Interviewer: A tyrosine sits on a helix of our target, a DUF5615 domain-containing protein, beside a strand that a nanobody can pair with.

The target sequence: MLKLLADENFDNTVVRGLLRRNPNIDIVRVQDVGLSGEHDPTILTWAAQENRVLLTHDVATITRYAYERIAQGQPMPGVIEVGVDVSIGKVIEDILIILECSLEGELEGQIQYLPL

The starting nanobody: QVQLQESGGGLVQAGGSLRLSCTTSGRTSSIFQLSWFRQAPGEEREFVGAIVTSRGFTYYADSVKGRFTISRDNAKNTFYLQMNSLKTEDTAVYYCAAVVGRRVAILPGNYDYWGQGTQVTVSS

Structure prediction before any mutation:
């Protein structure tokens, strides 16, 4: 199962909803691992070191840094980009589909946009 | 589905320029990303650059940054690789590739459709 990292501003209602649906999901939050307030490249580097797919609402800066890592051949386990206008229920369902259907490492070098 | 066809390959002297074209057909509205890859003999396919169609966002490997430019002509369903300041190590078969769905990719295994390839040979 993919391991997840929730960006500091990622909707915590989604995180709680995921764990309610499947308590075995391995998800941590940026604020819970001592990365609160860190810049996007630091967060992406940590996610790569921990082999975690990043969940984010950020459509601009973190996405750009993810593209740069990919182009430079640096490890990028994946980013899941969630639109701000997508209902919480749809977001949870789409993330559950990704977790159920994806092998470990399958999102390497990819940015997946939700909704699916 | 989606079909891709490269053209514009050939022989060029080092320091020269060449423009490759990739014509897309079929369900082209489903394409989210268009990319160029290259493969030299005995090597794996190497990412060169990409354009995300909905955003116009372009993206390049470090080895070609500043020398290669991707552009698109939506009216002709064609995207281009302008290659300047060519070096002998740029010699390869160049492929265009497409991602459908709402995702961006860089690894060859994550692409849905591929062209047949066009040879670029850079002579010293």
């Amino acid at each position: 199962m993919l391991k997840l990292l929730a960006d500091e501003n990622f909707d915590n209602t989604v995180v709680r909803g995921l764990l309610r649906r499947n308590p075995n999901i391995d998800i941590v939050r940026v604020q819970d691992v001592g990365l609160s307030g860190e810049h996007d490249p630091t967060i992406l580097t940590w996610a790569a070191q921990e082999n975690r797919v990043l969940l984010t609402h950020d459509v601009a800066t973190i996405t750009r840094y993810a593209y740069e890592r990919i182009a430079q051949g640096q490890p990028m386990p994946g980013v899941i980009e969630v639109g701000v206008d997508v209902s919480i229920g749809k977001v949870i369902e789409d993330i559950l589909i990704i977790l159920e259907c994806s092998l470990e490492g399958e999102l390497e070098g990819q940015i997946q946009y939700l909704p699916l | 589905q989606v079909q891709l066809q490269e053209s514009g390959g050939g022989l060029v002297q080092a320091g020269g320029s060449l423009r490759l074209s990739c014509t897309t057909s079929g369900r082209t509205s489903s394409i989210f990303q268009l990319s160029w890859f290259r493969q030299a003999p005995g090597e794996e396919r190497e990412f060169v650059g990409a354009i995300v169609t909905s955003r116009g966002f372009t993206y390049y490997a470090d080895s070609v940054k500043g020398r290669f430019t991707i552009s698109r002509d939506n009216a002709k369903n064609t995207f281009y690789l302008q290659m300047n300041s060519l070096k002998t190590e740029d010699t390869a078969v160049y492929y265009c590739a497409a991602v459908v769905g709402r995702r961006v990719a860089i690894l060859p295994g994550n692409y849905d459709y591929w062209g047949q390839g066009t040879q670029v040979t850079v002579s010293s």

How do they meet?

Designer: Every structure and binding outcome here is a computer prediction, with nothing measured. Numbering runs sequentially along each chain, following no antibody scheme. That tyrosine is target Tyr67, and binder Tyr59 and Val104 lean against it. The binder's CDR3 loop follows the strand, with Arg102, Val104 and Ile106 making backbone hydrogen bonds to target Tyr113, Ile111 and Gly109, respectively. This design is our initial reference, and only a candidate that outranks the reference replaces it.

Interviewer: What does Phe57Leu do in the binder's CDR2?

Designer: It is predicted to be neutral. Neither side chain keeps steady contact with the target, which may be why the ring is dispensable. The reference stays.

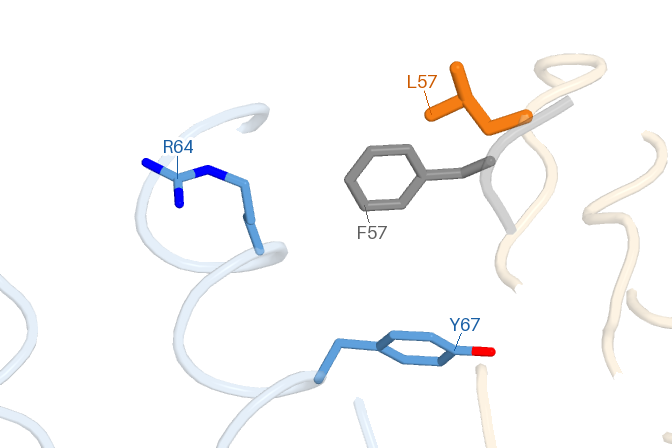
Phe57Leu near target Arg64 and Tyr67, with the old side chain gray, the new one orange and target residues blue. Dashes in these pictures mark polar contacts in a single prediction; the discussion ignores those that don't recur across predictions.

Interviewer: And Phe57Tyr with Ala105Ser?

Designer: That candidate ranks lower, with no reliable pose. Binder Phe57 has no stable contact to lose, and Ala105 in CDR3 only grazes target Gly109 and Gln110. Each edit adds a hydroxyl, but the contacts don't explain the drop.

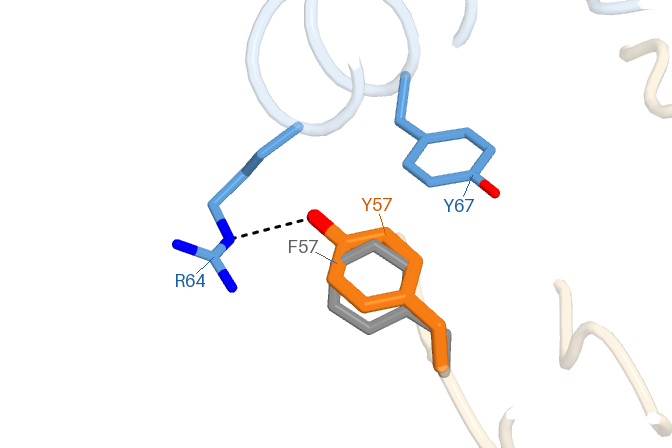
Phe57Tyr with target Arg64 and Tyr67.

Interviewer: What about Gln33Glu, in CDR1?

Designer: Predicted affinity increases, and this becomes the reference. The edit adds a negative charge with little change in shape. Neither residue touches the target consistently at this stage, so the contacts leave the gain unexplained.

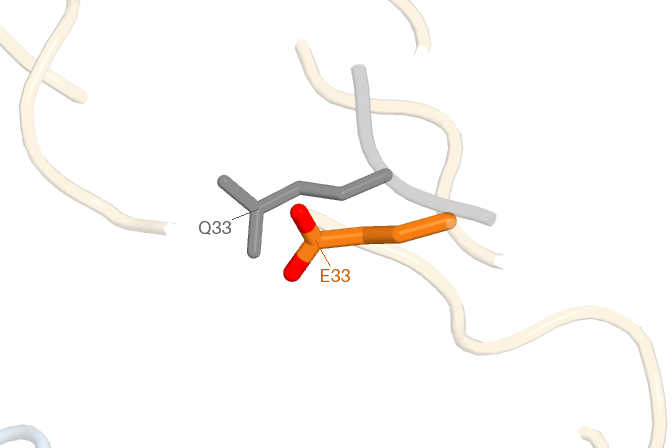
Gln33Glu, with no target residue close enough to draw.

Interviewer: How do Phe32Val and Val104Leu fare together?

Designer: They are predicted to be harmless, though no better, so the reference holds. Binder position 32 loses its contact with target Tyr113. Binder Leu104 keeps valine's backbone bond and its contacts with target Ile111 and Tyr113, while binder Leu107 picks up target Glu108 and Gly109. The gains may offset the loss.

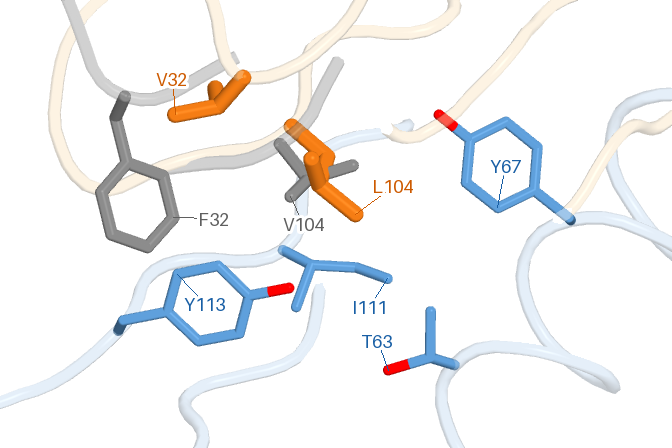
Val104Leu and Phe32Val with target Thr63, Tyr67, Ile111 and Tyr113.

Interviewer: Tyr59Ser with Ile106Lys?

Designer: Predicted affinity decreases sharply, and no convincing complex emerges. In the reference, binder Tyr59 rests against target Thr63, and binder Ile106 against target Tyr67 and Ile70. Losing a ring or putting a charge against that hydrophobic surface could each be responsible.

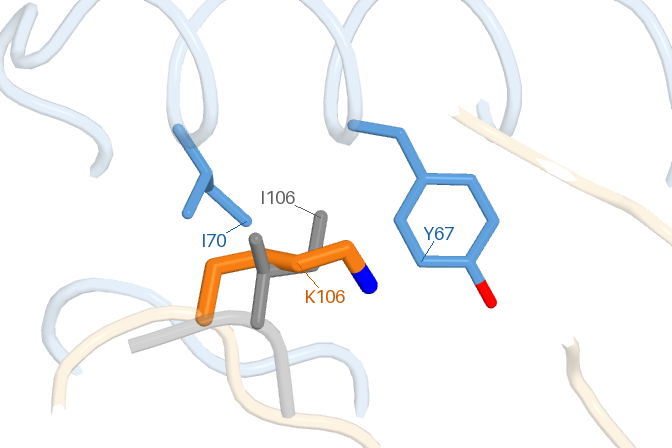
Ile106Lys beside target Tyr67 and Ile70.

Interviewer: What happens with Val52Ile and Ile106Leu?

Designer: The pair outperforms the reference in silico, and both edits carry forward. Where isoleucine meets target Tyr67 and Ile70, binder Leu106 also reaches target Ala66, Gly109 and Ile111, and restores the starting design's backbone bond to Gly109. Leucine branches farther from the backbone, which may suit the space between helix and strand. Binder Ile52 now brushes target Thr63 and Tyr113, though, so neither edit gets sole credit.

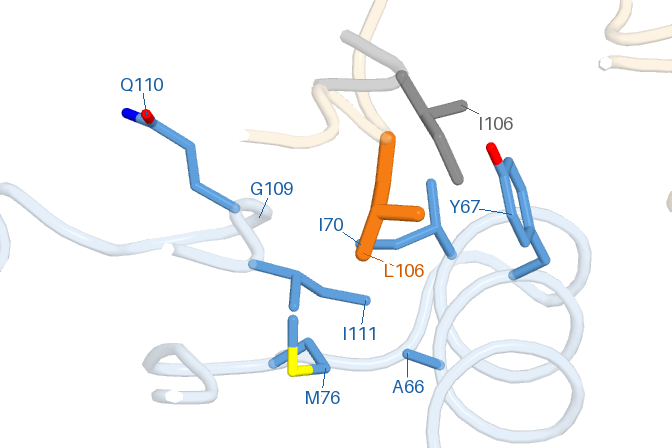
Ile106Leu among target Ala66, Tyr67, Ile70, Gly109 and Ile111.

Interviewer: And tryptophans, with Arg102Trp and Leu106Trp?

Designer: This ranks far lower and has no trustworthy pose. Binder Arg102 normally hydrogen-bonds with target Gln112, Tyr113 and Pro115 and lies against the latter two, while binder Leu106 fits between helix and strand. A bulky indole could disrupt either site.

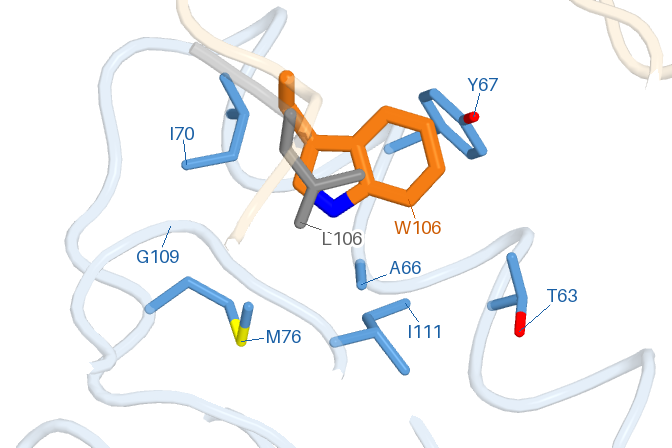
Leu106Trp laid onto the earlier design's pose, with target Ala66, Tyr67, Ile70 and Ile111.

Interviewer: How about Ala50Val with Arg102Ile?

Designer: The combination is predicted to be strongly deleterious, and the binder's placement becomes uncertain. Binder Ala50 sits against target Tyr67, where valine might be crowded. Isoleucine lacks arginine's reach and polar tip for the region around target Pro115. Either could matter.

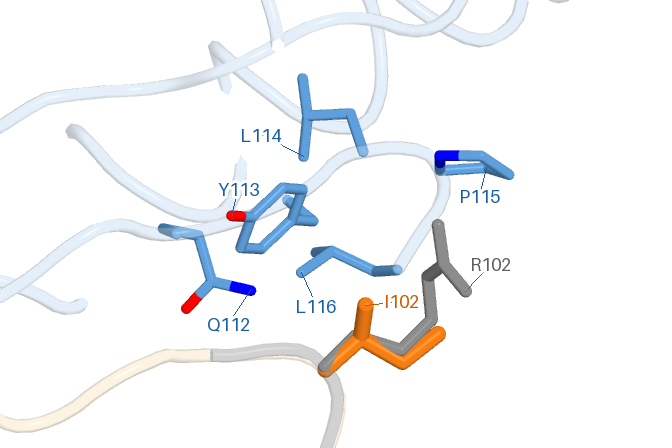
Arg102Ile with target Gln112, Tyr113 and Pro115.

Interviewer: Tyr59Phe and Arg102His?

Designer: Predicted affinity decreases. Binder His102 keeps arginine's partners, but binder Phe59, lacking the hydroxyl, no longer reaches target Arg64. Binder Ala50 and Val104 both lose target Tyr67, and Val104 also loses its packing against target Ile111. The cost may lie in that wider loosening.

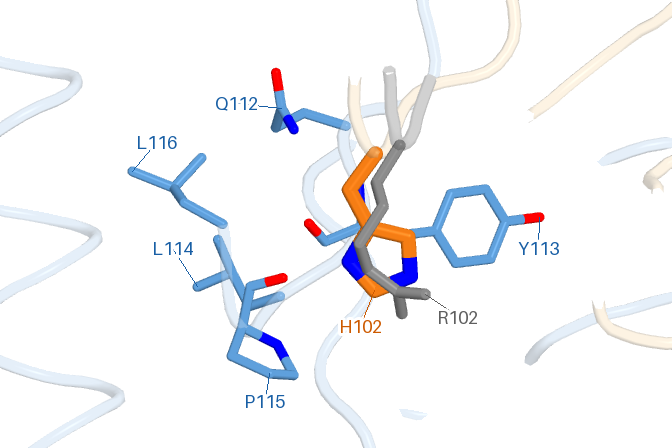
Arg102His alongside target Gln112, Tyr113 and Pro115.

Interviewer: What of the neighbouring edits Arg102Phe and Arg103Tyr?

Designer: They underperform badly in silico, leaving no dependable structure. In the reference, binder Arg103 hydrogen-bonds to target Gln110 and lies against target Gln112, next to binder Arg102's bonds. Rigid rings may follow this polar stretch less well than flexible arginines, though I can't divide the blame.

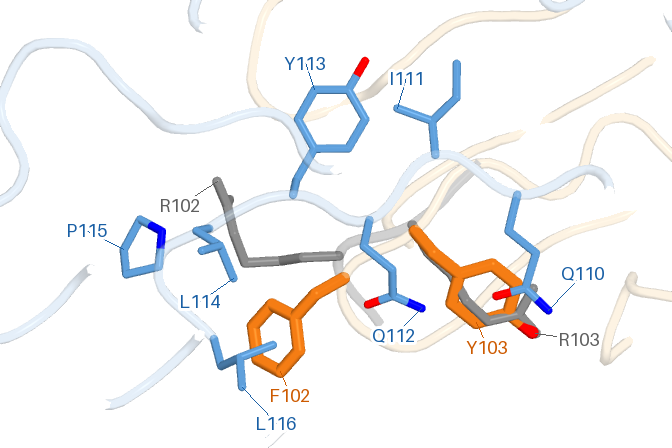
Arg102Phe and Arg103Tyr with target Gln110, Gln112, Tyr113 and Pro115.

Interviewer: What does Val104Tyr do alone?

Designer: It is predicted to be very harmful, with no settled binding mode. Valine nestles among target Tyr67, Ile111 and Tyr113 while its backbone pairs with Ile111. Given the earlier tolerance of leucine, I infer that the site takes a modest aliphatic side chain more readily than a large ring.

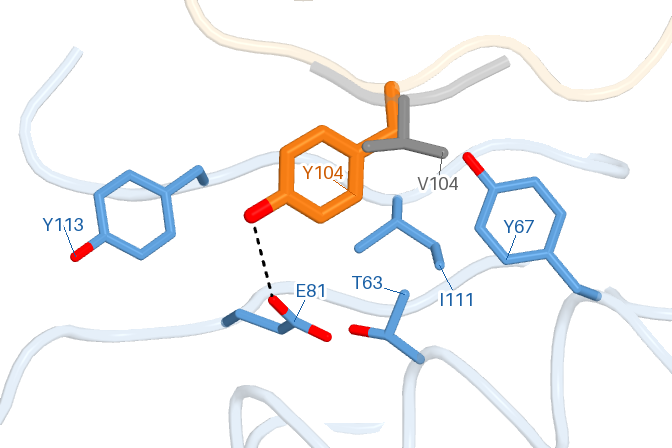
Val104Tyr among target Thr63, Tyr67, Glu81, Ile111 and Tyr113.

Interviewer: And Leu106Lys by itself?

Designer: Predicted affinity decreases steeply, and the pose is again unresolved. Leucine's target neighbours, including Ala66, Ile70 and Ile111, are largely nonpolar, so lysine probably pays for burying its charge. That suggests lysine could also account for the earlier drop alongside Tyr59Ser.

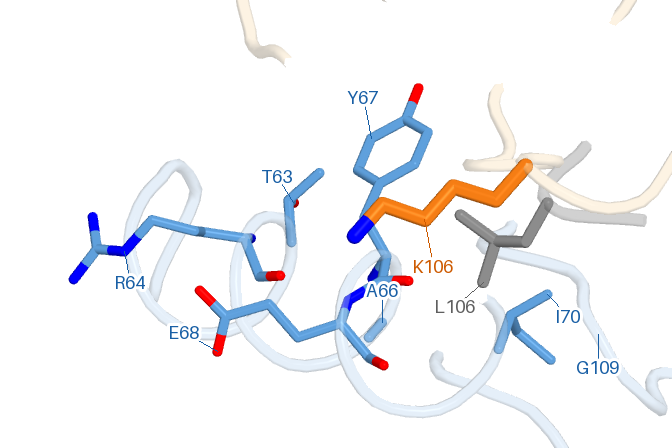
Leu106Lys laid onto the earlier design's pose, with target Ala66, Tyr67, Ile70 and Gly109.

Interviewer: Val104Met with Leu107Phe?

Designer: That candidate ranks much lower and yields no credible complex. Binder Val104 is closely surrounded, and binder Leu107 touches target Ile70 and Gly109. Both replacements are hydrophobic but larger, so shape is a plausible problem at either position.

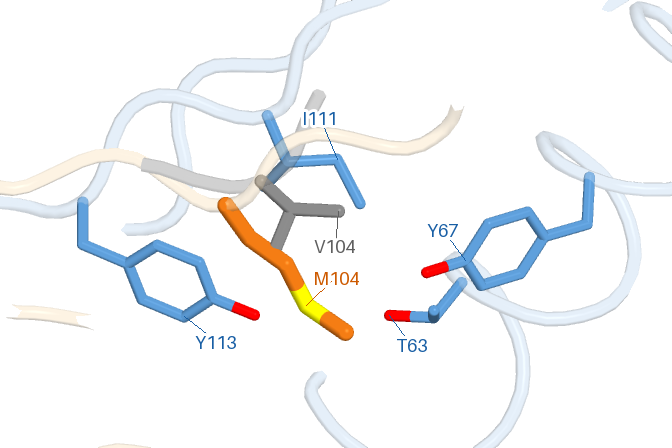
Val104Met with target Thr63, Tyr67, Ile111 and Tyr113.

Interviewer: How do Tyr59Ile and Val104Gly compare with the reference?

Designer: They are predicted to be deleterious. Binder Gly104 keeps the backbone bond to target Ile111 but loses all of valine's packing, and binder Ile59 gives up target Thr63. Other contacts shift: binder Phe47 and Ala50 leave target Tyr67, for instance, while binder Ile52 meets it. The rearrangement apparently fails to make up for the losses.

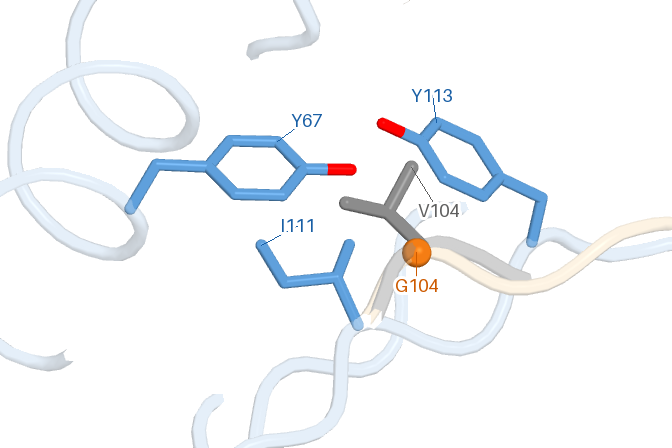
Val104Gly beside target Tyr67, Ile111 and Tyr113.

Interviewer: Tyr59Met with Arg103Leu?

Designer: This underperforms in silico. Binder Met59 loses target Arg64, and binder Leu103 touches target Gln110 without arginine's hydrogen bond. Target Tyr67 also loses contact with binder Ala50 and Val104, along with a hydrogen bond that binder Glu33 makes in the current reference. Those missing polar links may contribute.

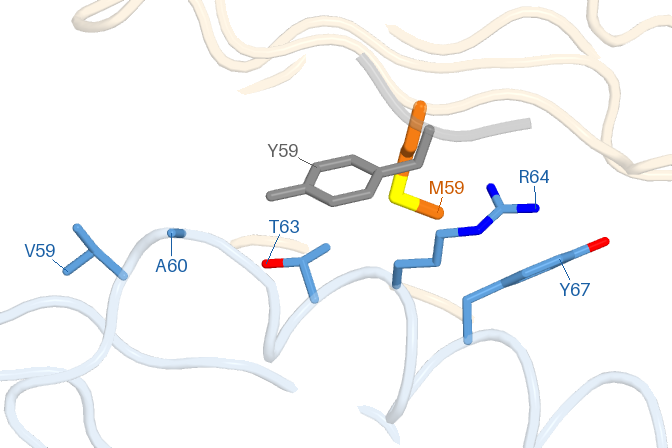
Binder edit Tyr59Met with target Thr63, Arg64 and Tyr67.

Interviewer: What about Tyr59Trp and Val104Ile?

Designer: Predicted affinity decreases greatly. Binder Trp59 misses target Arg64, binder Ile104 keeps its backbone bond but misses target Tyr67, and binder Leu106 loses target Ile111. Added bulk may disturb the fit, although these modest changes don't fully explain so large a fall.

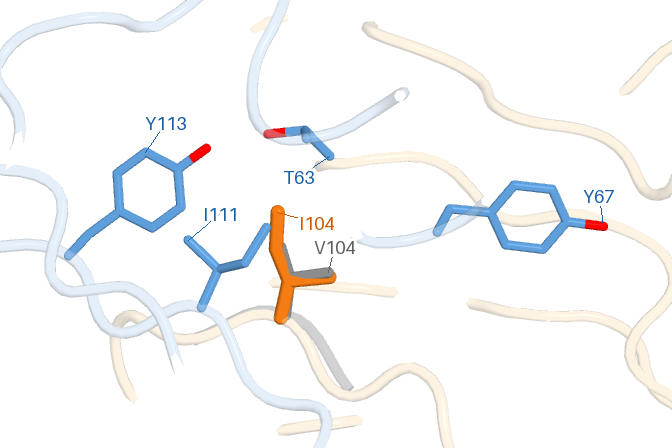
Val104Ile among target Thr63, Tyr67, Ile111 and Tyr113.

Interviewer: And Phe57Val with Arg102Lys?

Designer: The pair ranks lower. In this reference, binder Phe57 touches target Val59 and Ala60, contacts that valine drops. Binder Lys102 preserves the charge and hydrogen bonds but no longer lies against target Pro115, while binder Val104 and Leu106 lose packing with target Ile111. Keeping the positive charge seems insufficient in this pairing.

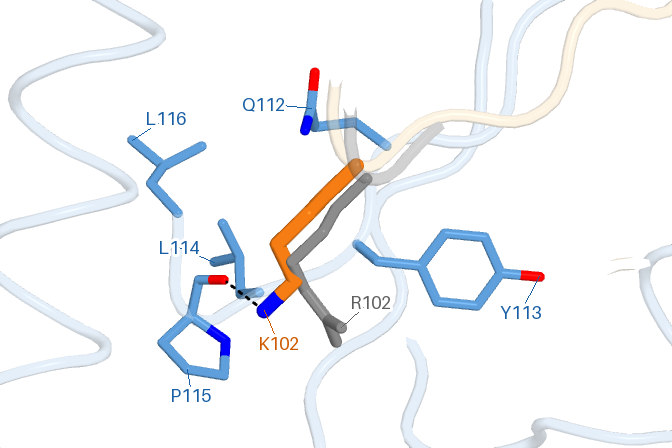
Arg102Lys with target Gln112, Tyr113 and Pro115.

Interviewer: Phe57Met with Val104Tyr?

Designer: Together they are predicted to be highly harmful. Binder Tyr104 holds on to target Ile111 but trades target Tyr67 and Tyr113 for Thr63. Binder Met57 finds no lasting contact, and binder Arg102 loses its packing against target Pro115. Val104Tyr ranks far lower alone, so it could account for this result.

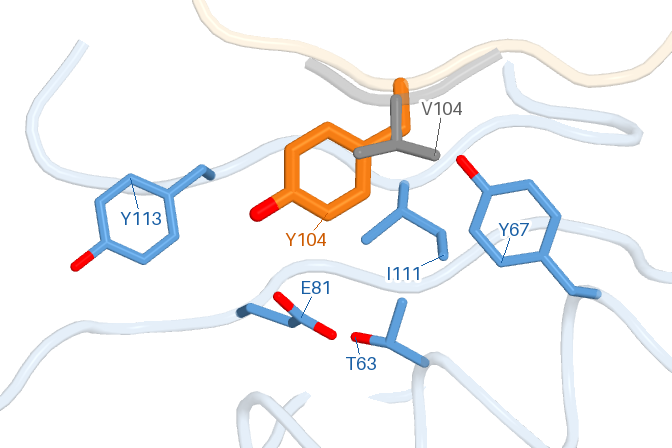
Val104Tyr near target Thr63, Tyr67, Ile111 and Tyr113.

Interviewer: What do Leu34Met and Phe57Asp do?

Designer: They are predicted to be beneficial, and the candidate becomes the reference. The contacts don't show why. Neither new residue steadily touches the target, Phe57's contacts disappear, and binder Arg102 and Val104 lose packing with target Pro115 and Ile111, respectively. An effect on loop shape or charge is possible, but neither edit is isolated.

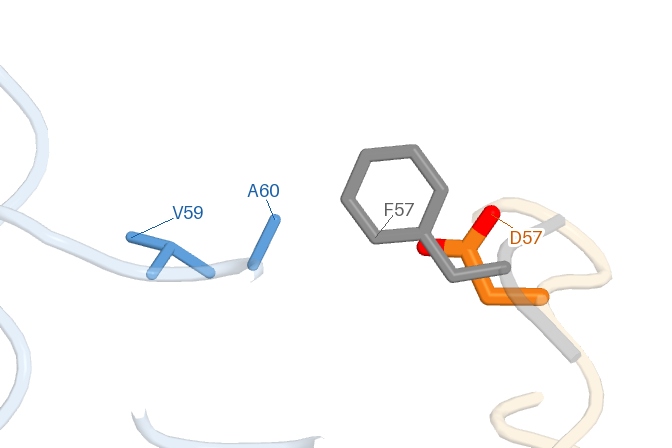
Phe57Asp with target Val59 and Ala60.

Interviewer: Which design is best overall?

Designer: That one, carrying Gln33Glu, Leu34Met, Val52Ile, Phe57Asp and Ile106Leu. It ranks far higher than the start, with a confidently predicted interface.

Its sequence: QVQLQESGGGLVQAGGSLRLSCTTSGRTSSIFEMSWFRQAPGEEREFVGAIITSRGDTYYADSVKGRFTISRDNAKNTFYLQMNSLKTEDTAVYYCAAVVGRRVALLPGNYDYWGQGTQVTVSS

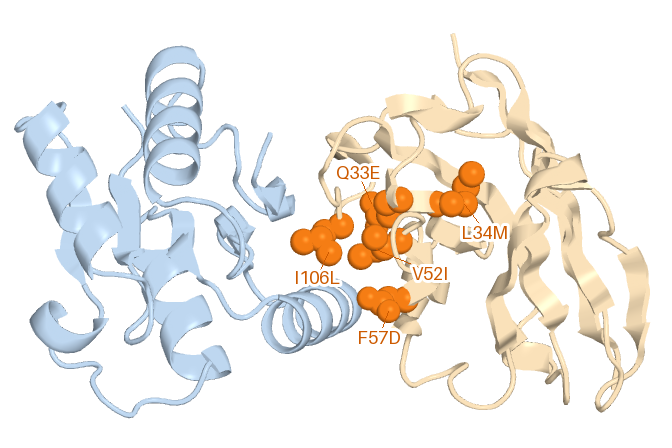
The whole final complex, with the target pale blue, the binder pale orange and side chains that differ from the start as orange spheres.

Interviewer: So what does this target want from a binder?

Designer: The predictions favor a CDR3 that pairs its backbone with target Ile111 and Tyr113 and directs modest aliphatic side chains toward the helix. That means valine at binder position 104, with leucine tolerated in one pairing, and leucine at 106 against target Ala66, Tyr67 and Ile70. They also favor keeping binder Arg102 and Arg103 along the strand, although those are only ever edited alongside another change.

Around target Tyr67, the favored binder supplies packing from Phe47, Ala50 and Tyr59, plus a hydrogen bond from Glu33. Binder Tyr59 also spans target Thr63 and Arg64, which none of its replacements is seen to do. Binder position 57 needs no aromatic ring.

The clearest things to avoid, on single-edit predictions, are tyrosine at binder position 104 and lysine at 106. The paired edits also caution against removing the side chain at 104, adding bulk around target Tyr67, or exchanging those CDR3 arginines for hydrophobic residues.